Researcher: The target is a DUF503 domain-containing protein from Candidatus Hakubella thermalkaliphila, possibly just one domain of it: MVAVVADVEILLPYSKSLKDKRMIIKSLIDRIGNKGCASISEVDYKDVLQRSRLGIACVSPDSSSANQSIQRIKNKILSKDDVVLLKFEVNFFSL

The starting nanobody, numbered sequentially, is: EVQLVESGGGVVQPGGSLRLSCVASRIIVSDSQMAWYRQTPGNQRDWLATILPTGKKFYADSVKGRFTVSRDNAKNTVYLQMNSLRPEDTALYYCRDLINSYWGQGTLVTVSS

Backbone model:
């Protein structure tokens, strides 16, 4: 059993208010999906209009499955046209 | 194995200009999200500029209007043109491929009179 944690920093170049930011982050979380394998929380820059830091955590049967899951999430972030990925650092934990 | 080699750093006076280069191997820079960062001792690497596969460009507020990211696809190279340099721009500068998460060794820029 492997847990993976991603430290993610993003730019929101078109966000003009905290309301805009909340909507963009909600849309991003929805794009990452509801398959029940990821926990996502904003962990920094909550009061900054065009920046956000997200913590993402998943649990998987093995390291290969953990890596596939986190790379799918990374690719979904990279495909979102109103979000720019600045940081995506992963750590793996064997349990 | 992906390698990123930064060059073009040096010593320059305030108000001066430098162009940094990042030569990539085993990736195609035009197919990746390429970015520039800098680091001062004891601090995290700060994001400066990004160029997307589409050619769209983004900048940190601290460098907007002074720095320009670009690429030459024939040379598989990404550039950072730095104008109107200030002493606070003194740092070790890195390029990065966000898709494959590789870093180079960095190139030192010193802005001092």
């Amino acid at each position: 059993m492997v847990a993976v944690v991603a430290d993610v920093e993003i730019l929101l170049p078109y966000s003009k208010s905290l309301k805009d930011k909340r909507m963009i982050i909600k849309s991003l979380i929805d794009r990452i999906g509801n398959k029940g394998c990821a926990s996502i929380s904003e962990v920094d820059y909550k009061d900054v209009l065009q920046r956000s830091r997200l913590g993402i955590a998943c649990v998987s049967p093995d390291s290969s499955s953990a890596n596939q899951s986190i790379q799918r999430i990374k690719n979904k972030i990279l495909s979102k046209d109103d979000v720019v990925l600045l940081k995506f650092e992963v750590n793996f934990f064997s349990l | 194995e992906v390698q990123l080699v930064e060059s073009g750093g040096g010593v320059v006076q305030p108000g001066g200009s430098l162009r940094l280069s990042c030569v990539a191997s085993r990736i195609i820079v035009s197919d990746s999200q390429m970015a520039w960062y800098r680091q001062t001792p004891g601090n995290q690497r700060d994001w400066l500029a990004t160029i997307l596969p589409t050619g769209k460009k983004f900048y940190a507020d601290s460098v907007k209007g002074r720095f320009t990211v670009s690429r030459d696809n024939a040379k598989n190279t990404v550039y950072l043109q730095m104008n109107s340099l200030r002493p606070e721009d003194t740092a070790l500068y890195y390029c990065r491929d966000l898709i494959n998460s590789y870093w180079g060794q960095g190139t030192l820029v010193t802005v001092s009179s």

Modeller: Every structure and every change in binding here is a prediction, not a measurement.

Researcher: What does L98T do in the binder's CDR3?

Modeller: The modelled interface deteriorates sharply. L98 makes a backbone hydrogen bond to target K74, whereas the threonine variant has no reliable docked arrangement. Threonine retains that backbone group, so its smaller, more polar side chain is the likely problem.

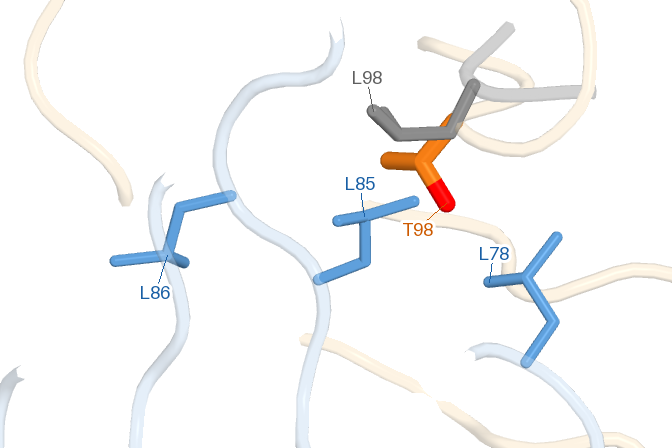
L98T near target L78, L85 and L86, with the old side chain gray, the new one orange and target residues blue. Dashes in these pictures mark polar contacts in a single prediction; the text counts only contacts that most of the models share.

Researcher: And L52K, in CDR2?

Modeller: The modelled interface improves greatly, making this the parent, the design that further replacements build on. Leucine has no consistent contact. Lysine hydrogen-bonds to the backbone of target K80 and V83 and lies against V84, while binder Q33 gains contact with target L78. Lysine's long, positively tipped chain probably suits the loop's carbonyl oxygens.

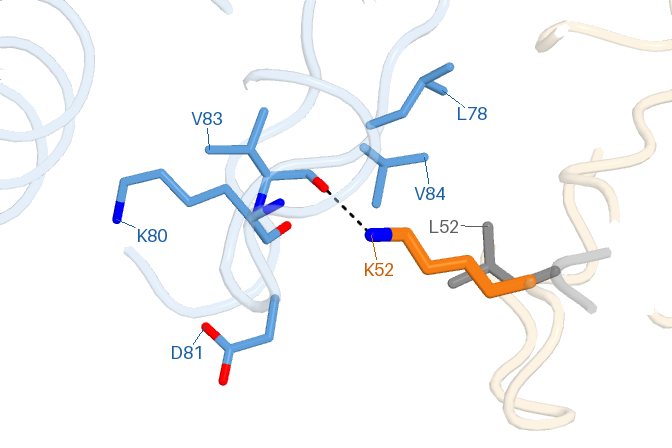
L52K with target L78, K80, D81, V83 and V84.

Researcher: How does F58I fare, also in CDR2?

Modeller: It is predicted to be very harmful. The phenylalanine rests on target P13 and V84, and with isoleucine the complex cannot be placed confidently. Both are hydrophobic, so the ring's size or flatness may matter.

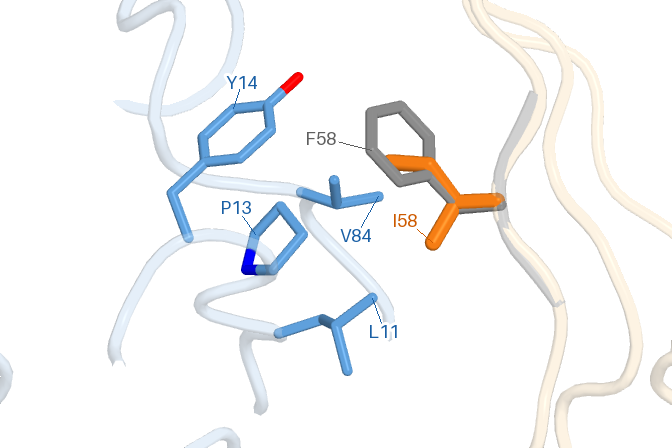
F58I laid onto the parent's pose, with target L11, P13, Y14 and V84.

Researcher: What about L98W?

Modeller: The modelled interface improves, and W98 joins K52 in the parent. Leucine touches target L85 alongside its backbone bond to K74. Tryptophan keeps both and also reaches L78, L86, K87 and F88, apparently filling a largely nonpolar surface between helix and strand. Binder T54 and K56 engage target D81, although binder K52 leaves target V84 and binder R96 loses its salt bridge to target E89.

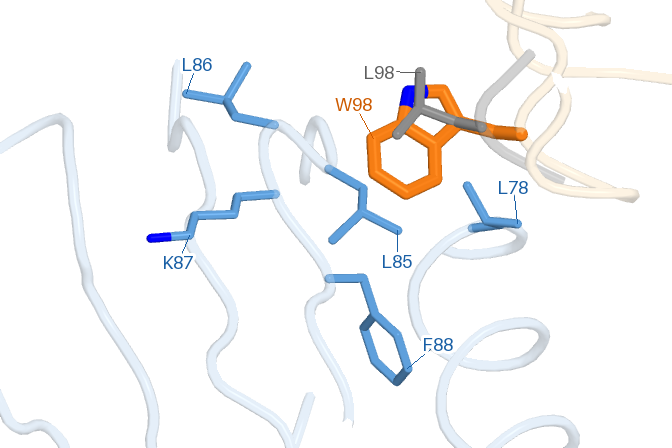
L98W with target L78, L85, L86, K87 and F88.

Researcher: What happens with F58L?

Modeller: The modelled interface deteriorates badly. Phenylalanine spans target P13, Y14 and V84, but leucine meets only Y14. Binder W47 picks up target P13, yet it and binder Y37 lose target L86, and binder K56 loses its salt bridge. The ring may help seat the whole nanobody.

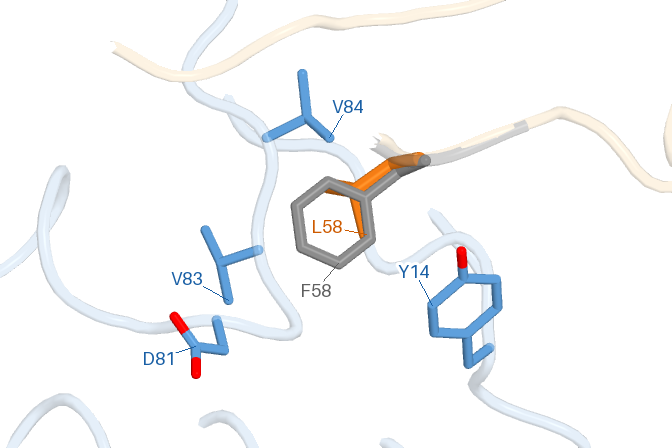
F58L with the old binder laid onto the new pose, near target Y14, D81, V83 and V84.

Researcher: And F58V?

Modeller: That is predicted to be harmful. Valine holds on to target P13 and V84 but misses Y14, presumably being too short to cover all three.

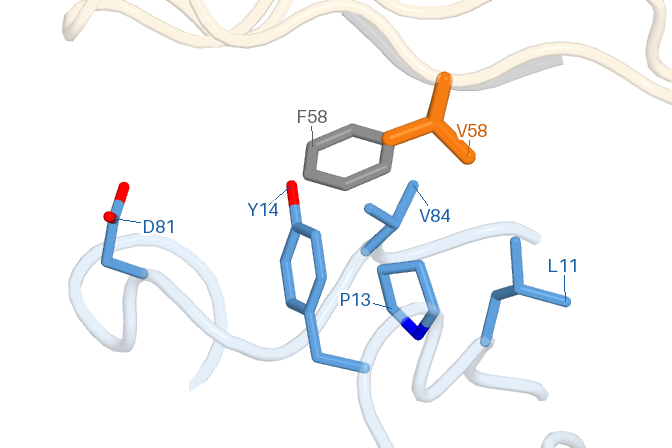
F58V with target L11, P13, Y14, D81 and V84.

Researcher: Does a charge there, F58D, change things?

Modeller: The prediction is that it is very harmful. Aspartate also touches target P13 and V84 without Y14, and binder T54 loses its hydrogen bond to target D81. Placing a carboxylate against nonpolar groups probably adds to the cost of losing the ring. F58 stays.

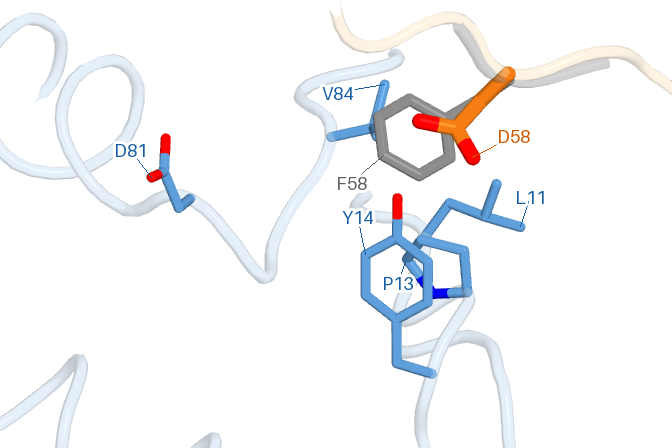
F58D with target L11, P13, Y14, D81 and V84.

Researcher: What comes of T50R, in CDR2?

Modeller: The modelled interface deteriorates severely. Threonine sits against target V84, while arginine leaves no trustworthy binding arrangement. A long, charged side chain may not fit there.

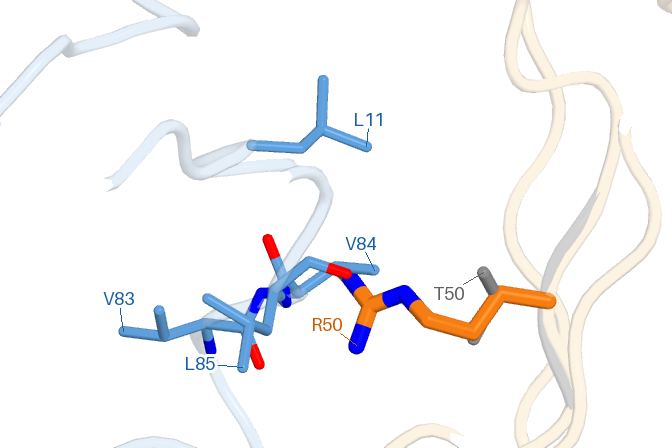
T50R laid onto the parent's pose, with target L11, V83, V84 and L85.

Researcher: How about K56N, in the same loop?

Modeller: It is predicted to be harmless, with no gain either, so the parent stands. Lysine contacts target D81 and forms a salt bridge with it, whereas asparagine only grazes target Y14. Binder T54 also loses its bond to D81. Those interactions seem dispensable, perhaps because water competes for them.

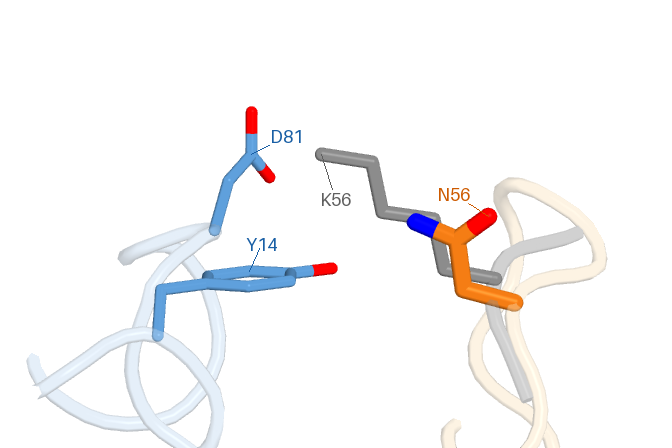
K56N with target Y14 and D81.

Researcher: What if K52L restores the original leucine?

Modeller: The modelled interface deteriorates. In this parent, lysine hydrogen-bonds to the backbone of target L78, K80 and V83. Leucine's side chain cannot donate such bonds and finds no lasting partner. Binder W47 also loses target L11, and binder T54 and K56 lose contacts with target D81.

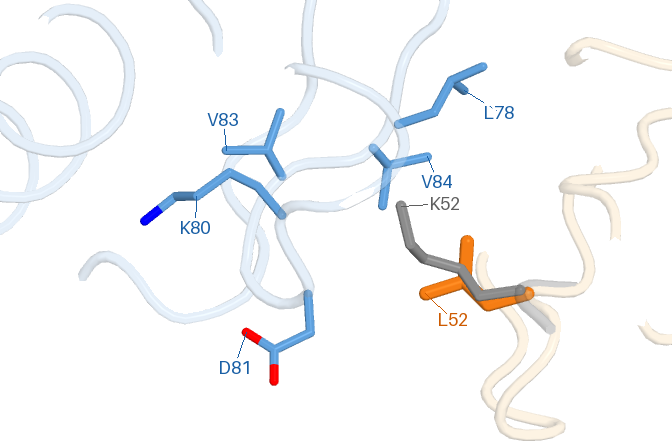
K52L with target L78, K80, D81, V83 and V84.

Researcher: And K56R?

Modeller: The modelled interface is about as good as before, and K56 stays. Arginine preserves lysine's interactions with target D81 and adds packing and a hydrogen bond with Y14, while binder T54 also packs against D81. Extra contacts here bring no evident benefit.

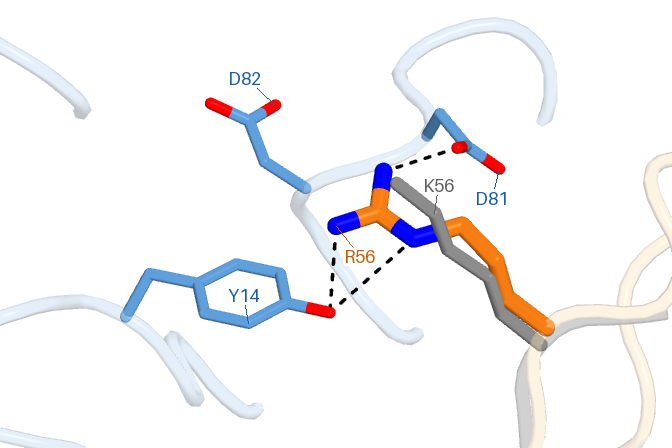
K56R with target Y14, D81 and D82.

Researcher: What does K52P do?

Modeller: Proline is predicted to be very harmful. Lysine's bonds to the target backbone disappear with nothing stable in their place, and binder T54 and K56 lose their hold on target D81. Proline lacks a donor and may also distort CDR2.

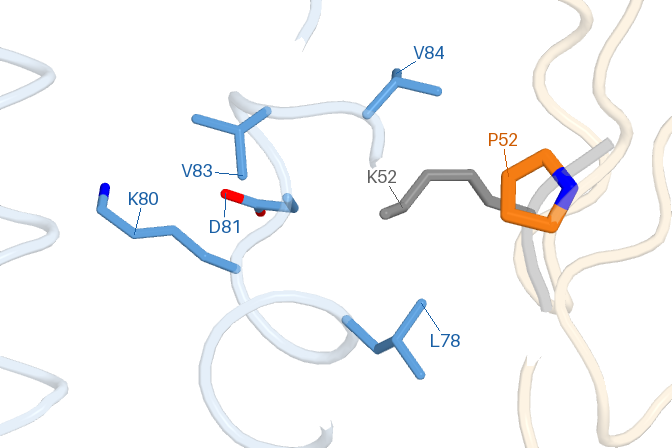
K52P with target L78, K80, D81, V83 and V84.

Researcher: Back in CDR3, how does W98V fare?

Modeller: The modelled interface deteriorates greatly. Valine keeps the backbone bond to target K74 and the contact with L85, but gives up L78, L86, K87 and F88. Binder I99 takes over target L78, while binder T54 loses its bond to target D81. Taken with threonine, leucine and tryptophan, this suggests that the site rewards nonpolar bulk.

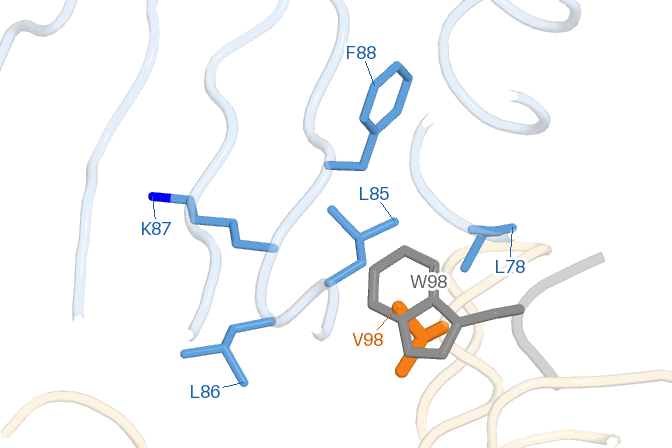
W98V with target L78, L85, L86, K87 and F88.

Researcher: What about Q33M, in CDR1?

Modeller: It is predicted to be harmful. Methionine touches target L78 as glutamine does, but lacks its hydrogen bond to the backbone of target L85. Binder K52 gains a bond to the backbone of target D81, while binder T54 and K56 lose their contacts with that residue. A polar group may suit this spot better.

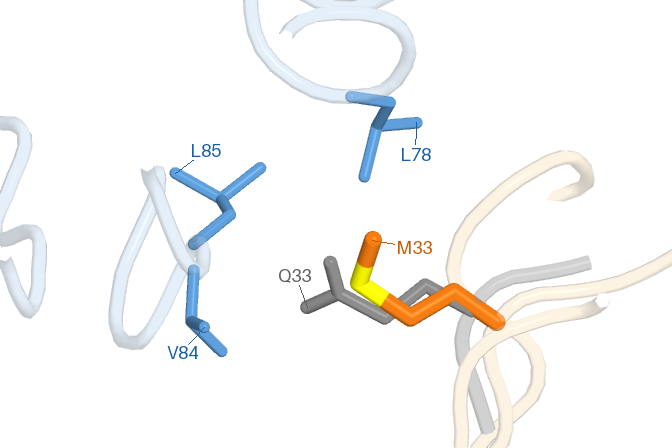
Q33M with target L78, V84 and L85.

Researcher: And Q33D?

Modeller: Aspartate is predicted to be helpful and enters the parent. It too keeps target L78 and loses the bond to L85, so that loss alone cannot explain methionine's result. Here binder W98 gains a hydrogen bond to the backbone of target L85, and binder T54 packs against target D81. The shorter side chain may let the tryptophan settle against the strand.

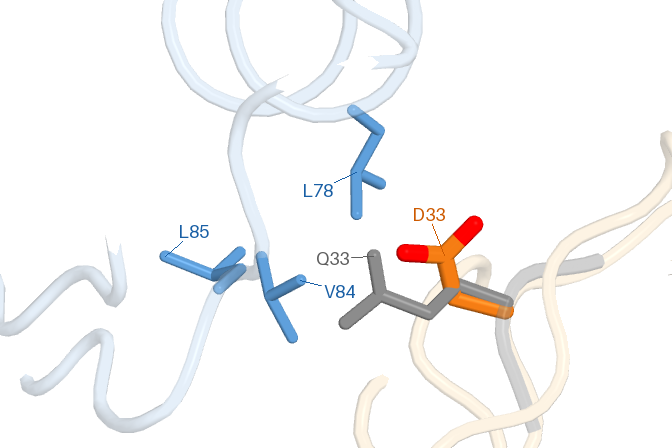
Q33D with target L78, V84 and L85.

Researcher: What follows from S101G, in CDR3?

Modeller: The replacement is predicted to be harmless but no help, so S101 stays. Serine hydrogen-bonds to target K74, and glycine makes no regular contact. That bond seems to add little, perhaps because the backbones of binder W98 and I99 already engage this lysine.

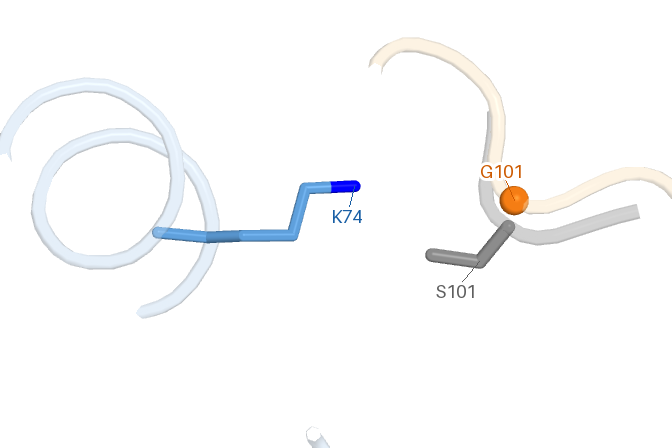
S101G with target K74.

Researcher: How does K52L fare with D33 present?

Modeller: The modelled interface deteriorates sharply. Lysine bonds to the backbone of target K80 and V83 and lies against D81, while leucine yields no dependable complex. This again points to lysine as an anchor, though the contacts do not explain why the penalty is larger in this parent.

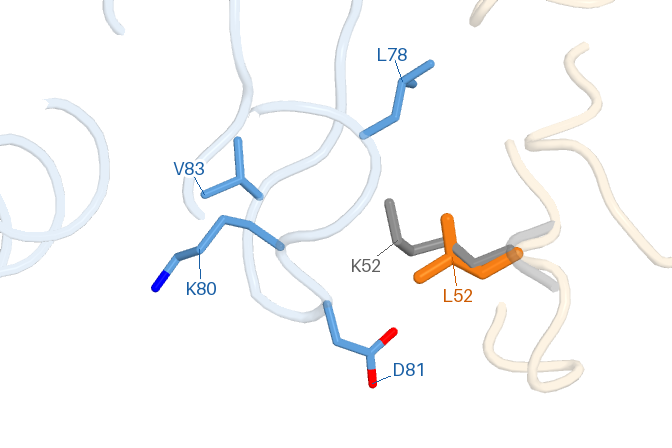
K52L laid onto the parent's pose, with target L78, K80, D81 and V83.

Researcher: Which design comes out best?

Modeller: The one carrying Q33D, L52K and L98W, whose interface is confidently modelled and predicted to be far better than the starting one: EVQLVESGGGVVQPGGSLRLSCVASRIIVSDSDMAWYRQTPGNQRDWLATIKPTGKKFYADSVKGRFTVSRDNAKNTVYLQMNSLRPEDTALYYCRDWINSYWGQGTLVTVSS

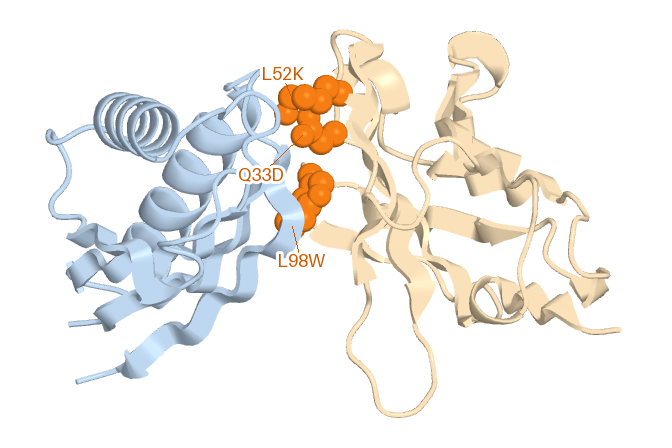
The final complex, with the target pale blue, the binder pale orange and side chains that differ from the start as orange spheres.

Researcher: So what does this target want from a binder?

Modeller: The predictions favor three anchors. Binder position 52 needs lysine's reach and hydrogen-bond donors for the target backbone at K80 and V83. Position 98 does best with a large aromatic side chain across target L78 and L85 to F88, and position 58 with phenylalanine over target P13, Y14 and V84. Aspartate is the preferred residue of those tried at 33. Binder framework residues Y37 and W47 also meet target L86, but their importance is untested, while 56 and 101 tolerate the replacements tried.

The predictions argue against small side chains at 98, aliphatic or acidic ones at 58, leucine or proline at 52, arginine at 50 and methionine at 33.